Student: How does a binder grip a surface where oily side chains lie beside both acidic and basic ones? That is the problem posed by this site on an ArsR family transcriptional regulator from Solibacteraceae.

The target sequence is: MDPFEVIADPTRRRLIELLRDRERQAGELVTHFDVSFSAISQQLRILSDANIVQSRREGRKQIYSLNPQSLDPVADWLSRHARAFWEQKLNSLGGVLRRMKDET

The starting minibinder is: PDELEEEAERVFLRALERMRRSPGGIREAVRSFLMYLISVGNRIDEERRRAGRPPPDLVLRFLRRVRR

Modelled complex:
């Protein structure tokens, strides 16, 4: 799957964010959404197939975590396809960027 | 950037500045930028949903601009 398509989905982006700081059970992840467990499991499978998340079984629980190299495929894609965009965007926004003093 | 909401534009520009200041290599900087964009974009989307307003999809808008 195209790395762009993997993170274009808002549900998958929220799953990535929920897993950023710690591993979580699939059931816990589902509680953050208004959709079925099977719908969330399908999204987790897509992320796993793209090597963005990984899972292990502890008893009857499925535990998900970010792959240590999560987002590397997307970052590689952005680095290859965005060079002209970054150069053009930064040049056209140079004055605006200097006015941004807020570092968060 | 007429496709970005004003708040979304500020987040995007701030994320670019963080990437330029990143101490790692370009890949690490881009990954850090992407994760920052994902986190803030998701938060804005959630806040708008709770307010009963349609959420802007900042990450999708950004990715579409990069593809073109």
């Amino acid at each position: 799957m195209d790395p762009f398509e993997v993170i274009a989905d808002p549900t998958r982006r929220r799953l990535i964010e929920l897993l950023r700081d710690r591993e979580r059970q699939a059931g816990e992840l589902v509680t953050h959404f208004d959709v079925s467990f099977s719908a969330i499991s399908q999204q987790l499978r897509i992320l796993s197939d793209a090597n963005i998340v990984q899972s292990r079984r502890e008893g009857r629980k499925q535990i998900y975590s970010l792959n240590p190299q999560s987002l590397d495929p997307v970052a590689d894609w952005l680095s290859r396809h965005a060079r002209a965009f970054w150069e053009q965007k930064l040049n056209s926004l140079g004055g605006v960027l200097r006015r941004m003093k807020d570092e968060t | 950037p007429d496709e970005l909401e004003e708040e979304a534009e500020r987040v995007f520009l701030r994320a670019l500045e963080r990437m330029r200041r990143s101490p790692g290599g370009i890949r690490e900087a881009v990954r850090s930028f992407l994760m920052y964009l994902i986190s803030v974009g998701n938060r804005i989307d959630e806040e708008r949903r709770r307010a009963g307003r349609p959420p802007p999809d900042l990450v999708l808008r950004f990715l579409r601009r990069v593809r073109r």

Tutor: It has to cover the oily parts without burying unpaired charges. Every structure and effect on binding we discuss is computed, not measured.

Student: In the binder's third helix, F62 rests on target F85. What does F62L do?

Tutor: That swap is predicted to be harmful. The mutant has no reliable placement on the target, so I can only infer that leucine fills the space less well than a ring.

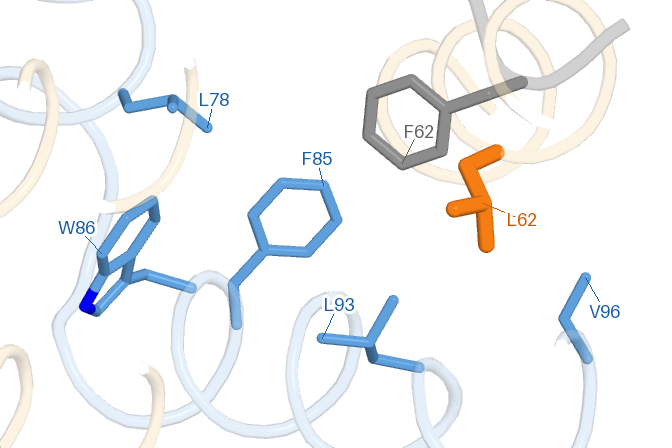
Binder swap F62L, with the old side chain gray, the new one orange, and target residues including L78, F85 and W86 blue. Each close-up shows one of several predicted models, with close polar atoms joined by dashes; the text counts only contacts that most of the models share.

Student: What about F62Y together with L63F? Binder L63 touches target F4, I7 and A8.

Tutor: The pair is predicted to be harmful. No trustworthy complex emerges, and I cannot separate the added hydroxyl from the added bulk.

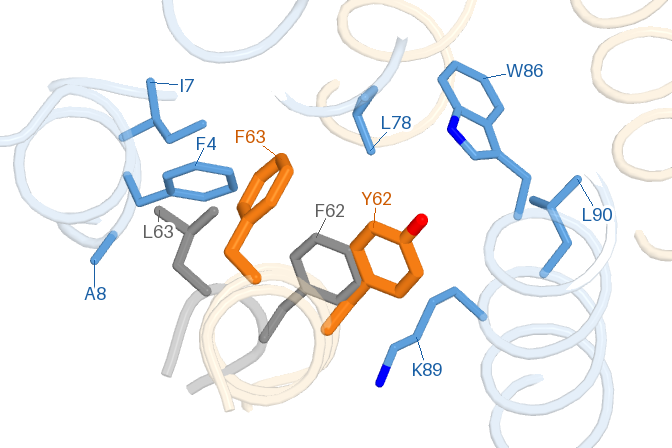
F62Y and L63F with target residues including F4, I7, A8 and W86.

Student: Binder N42 lies against target R13, R14 and E17, hydrogen bonding to E17 and the R13 backbone. Binder R64 has no steady partner. Suppose we take N42S with R64Q?

Tutor: Together they are predicted to be harmful, and the binding mode becomes uncertain. Serine may be too short for those bonds, though R64Q could contribute.

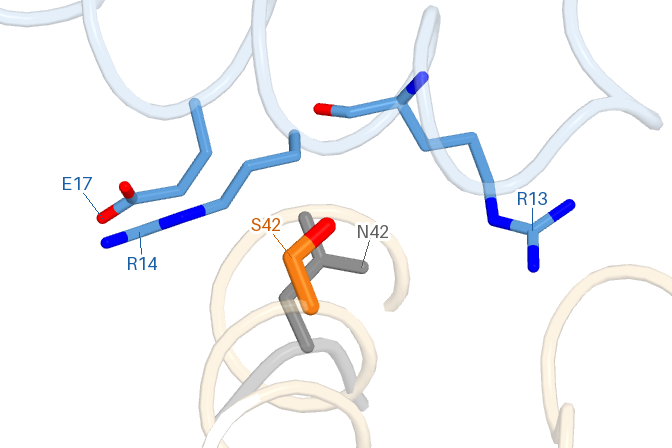
N42S beside target R13, R14 and E17.

Student: And L63H alone, at the leucine facing target F4, I7 and A8?

Tutor: Histidine is predicted to be harmful there. The mutant finds no convincing fit, perhaps because a polar ring suits that oily patch poorly.

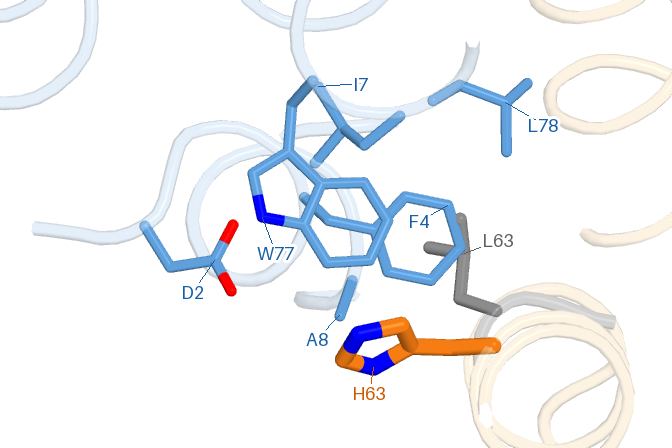
L63H with target residues including F4, I7 and A8.

Student: How does L63W fare against the same patch?

Tutor: It too is predicted to be harmful, with no dependable pose. Tryptophan is largely hydrophobic, so size or shape probably matters as well.

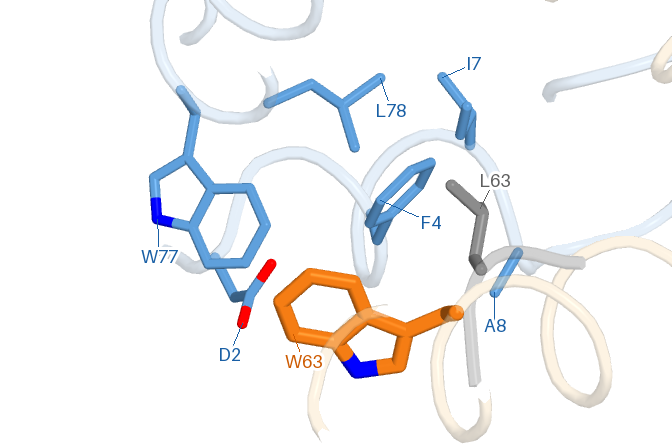
L63W with target residues including F4, I7 and W77.

Student: Binder R49 sits near the like charge of target R14, while D57, in a binder loop, forms a salt bridge with target R13. What of R49Q plus D57Q?

Tutor: This mutant is predicted to be harmful, and its placement is unclear. Losing the bridge might cost more than easing the repulsion gains.

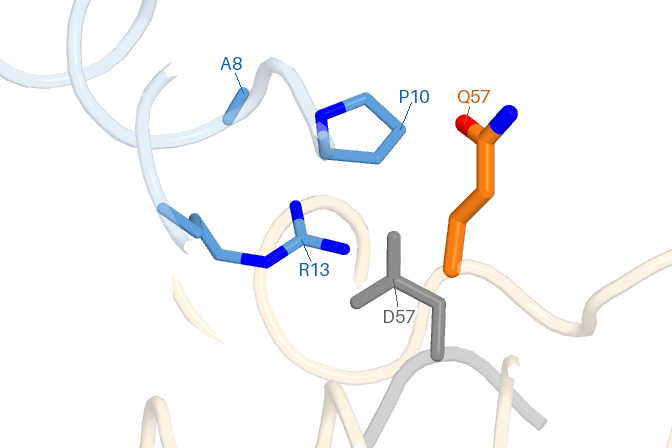
D57Q near target A8, P10 and R13.

Student: Y36, in the binder's second helix, has no lasting contact with the target. What happens with Y36D?

Tutor: It is predicted to be very helpful, and this mutant becomes the working design. D36 forms a salt bridge with target R20, and the binder shifts: its R27 pairs with target D72, and its M35 gains a backbone hydrogen bond with R20. An acid in place of an idle ring plausibly anchors the helix.

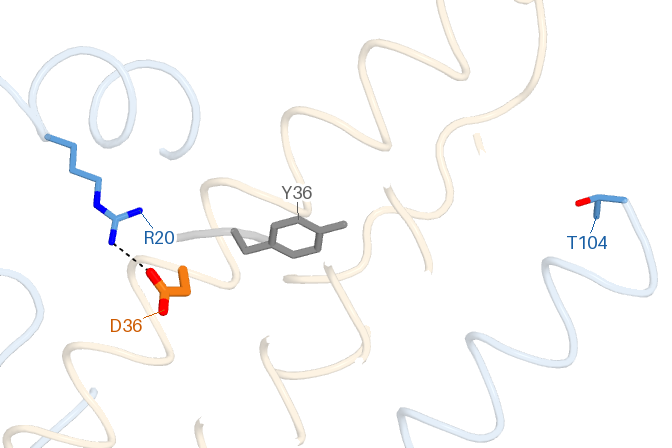
Y36D with target R20 and T104.

Student: Binder I38 leans on target R13. What if the working design takes I38W?

Tutor: That is predicted to be severely harmful. No credible arrangement remains, possibly because the large ring cannot fit between the helices.

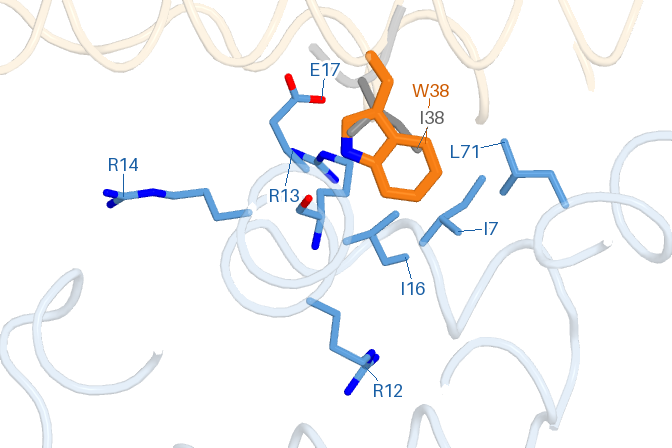
I38W amid target residues including R13, I16 and L71.

Student: Besides its backbone bond, binder M35 touches target I16, R20 and L71, and binder S39 hydrogen bonds to R20. How do M35L and S39R do?

Tutor: They are predicted to be helpful, and both join the working design. L35 keeps the bond and the packing against R20 and L71, though not I16. R39 lies against target E17, despite being near the positive R20, and binder R31 gains a hydrogen bond to the backbone of target N67. The helix may seat better, but neither swap can take the credit alone.

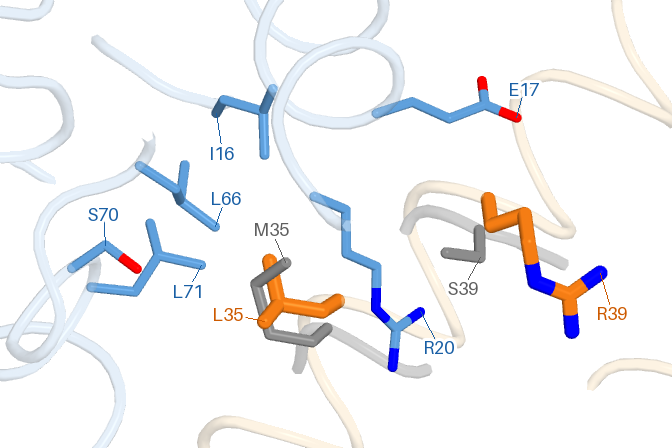
M35L and S39R with target residues including I16, E17, R20 and L71.

Student: Binder D36 pairs with target R20. What does D36E do?

Tutor: The longer acid is predicted to be harmful. The bridge survives and binder F33 meets target W86, but binder R31 loses its hydrogen bonds to target N67 and S70. The extra length may nudge the helix away from that loop.

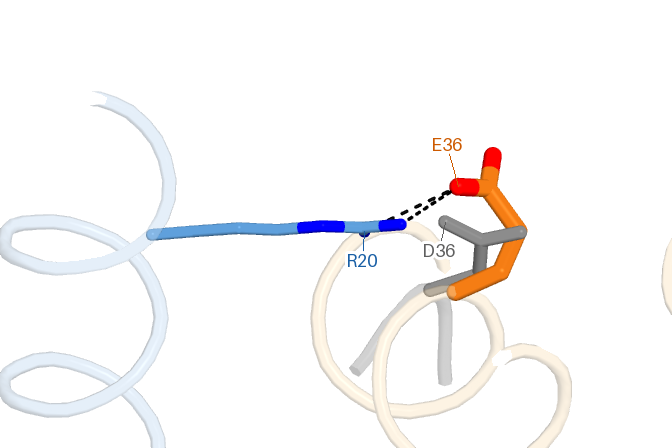
D36E beside target R20.

Student: Suppose that aspartate changes by D36W, along with L16W, where the binder's first helix touches target W86?

Tutor: The combination is predicted to be very harmful. W16 moves to target L90, and W36 only grazes R20. Binder R27 lets go of target D72, and binder R31 of target N67. Losing the acid is a likely cause, though L16W may share the blame.

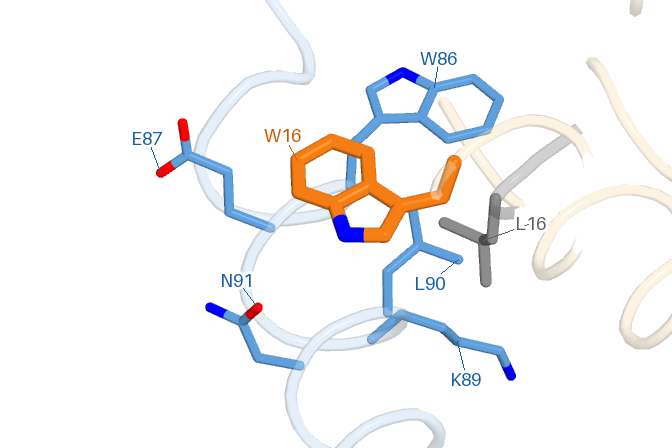
L16W with target residues including W86 and L90.

Student: Binder R27 bridges to target D72 and D76, and binder D57 to target R13. What about R27Q with D57S?

Tutor: Those swaps are predicted to be strongly harmful. Q27 manages a hydrogen bond to D76, while S57 has no steady partner. Binder M19 reaches target L90, but binder R31 loses bonds to target N67 and S70. Removing charge pairs probably loosens the fit.

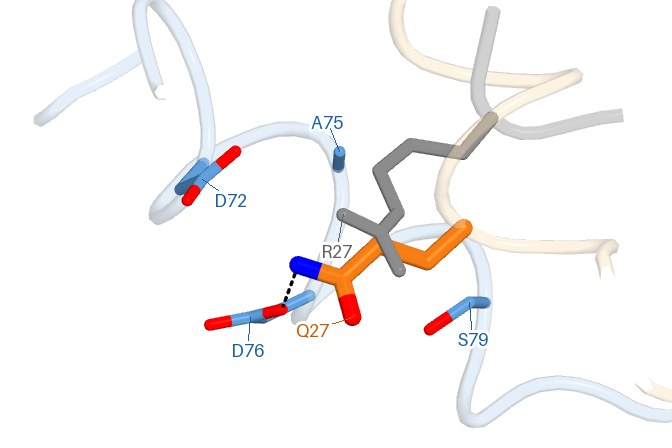
R27Q with target D72, A75, D76 and S79.

Student: Binder V66 nestles against target W77 and L78. And V66Y?

Tutor: Tyrosine is predicted to be very harmful. It keeps both neighbours and adds target F4, and binder R27 and F33 gain packing, while binder R67 leaves W77. Crowding is possible, but the contacts do not explain so large a drop.

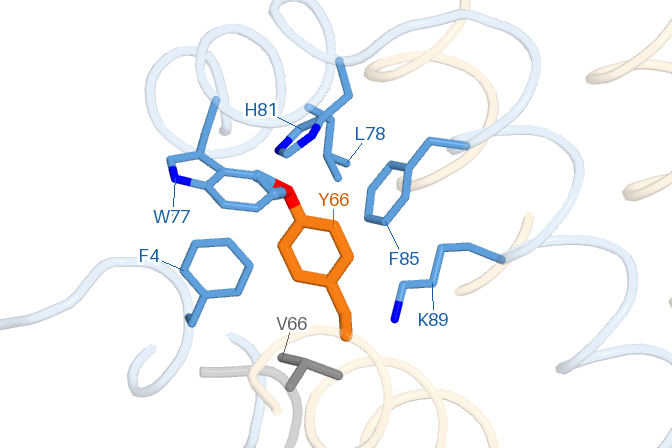
V66Y with target residues including F4, W77 and L78.

Student: Binder L16 touches target W86, and binder R65 has no regular contact. What comes of L16F with R65E?

Tutor: They are predicted to be harmless, leaving things about level, so the working design stays unchanged. F16 rests on target E87, and E65 gains a salt bridge, packing and a backbone hydrogen bond with target K89. Binder R31 and R67 lose target N67 and W77 respectively, so gains and losses may cancel.

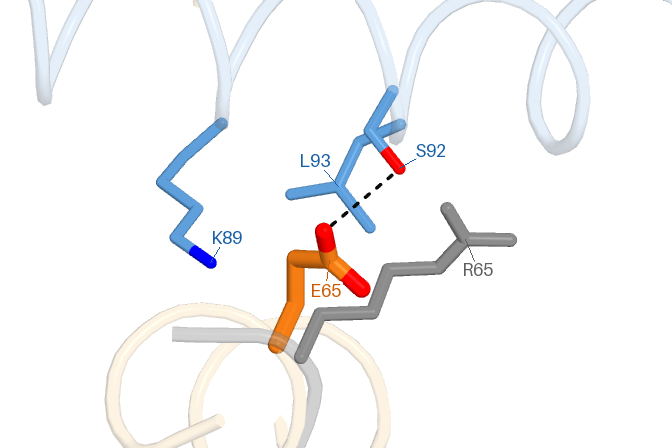
R65E near target K89, S92 and L93, with the old binder laid onto the new pose.

Student: What if V66Y, at the valine beside target W77 and L78, comes with N42D, at the asparagine bonded to target R13 and E17?

Tutor: This mutant is predicted to be highly harmful, and no reliable complex forms. Aspartate might repel E17, but V66Y alone does heavy damage, so the part N42D plays is unknown.

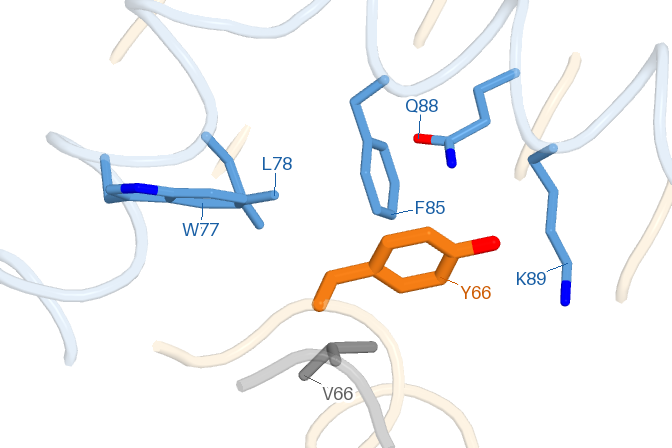
V66Y with target residues including W77, L78 and F85.

Student: Binder L63 now touches target F4 and I7. How is L63F by itself?

Tutor: It is predicted to be harmful. The ring keeps both partners and binder F12 meets target G94, but binder R31 loses its bond to target N67. Taken with histidine and tryptophan, this suggests that rings fit poorly here.

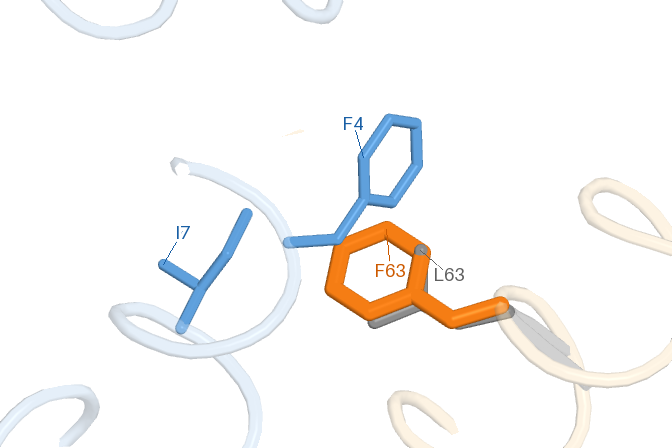
L63F against target F4 and I7, with the old binder overlaid on the new pose.

Student: And D57W, at the binder aspartate paired with target R13?

Tutor: That swap is predicted to be very harmful. W57 finds no stable contact, and binder R31 again loses target N67. Every mutant lacking D57 fares worse, which suggests that its salt bridge matters.

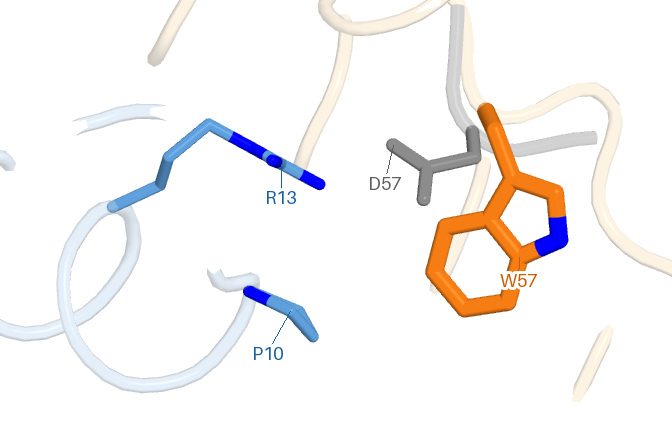
D57W near target P10 and R13, with the old binder overlaid on the new pose.

Student: Which design comes out best?

Tutor: The one carrying Y36D, M35L and S39R. It is predicted to be far better than the start, with moderate confidence in its interface.

Its sequence is: PDELEEEAERVFLRALERMRRSPGGIREAVRSFLLDLIRVGNRIDEERRRAGRPPPDLVLRFLRRVRR

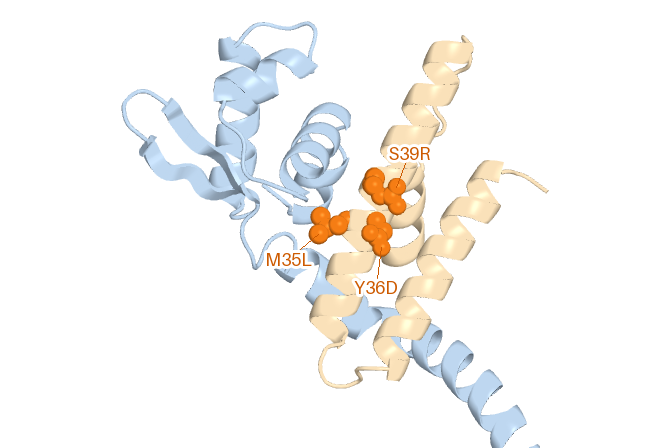
The final complex, with the target pale blue, the binder pale orange and the changed side chains as orange spheres.

Student: So what does this target want from a binder?

Tutor: The predictions favor acids facing its arginines: aspartate at binder position 36 for target R20, and at 57 for target R13. They also favor keeping binder R27 opposite target D72 and D76, N42 beside target R13 and E17, and L35 with R39, though that evidence comes from combined swaps. Binder R31 holds the target loop from N67 to S70, a grip that many poorer mutants partly lose.

On the oily surface they favor modest aliphatic side chains, with binder I38 against target R13 and I16, L63 against F4 and I7, and V66 against W77 and L78, while binder F62 keeps its ring. Avoid rings at binder positions 38, 63 and 66, a longer acid at 36, and the loss of either aspartate.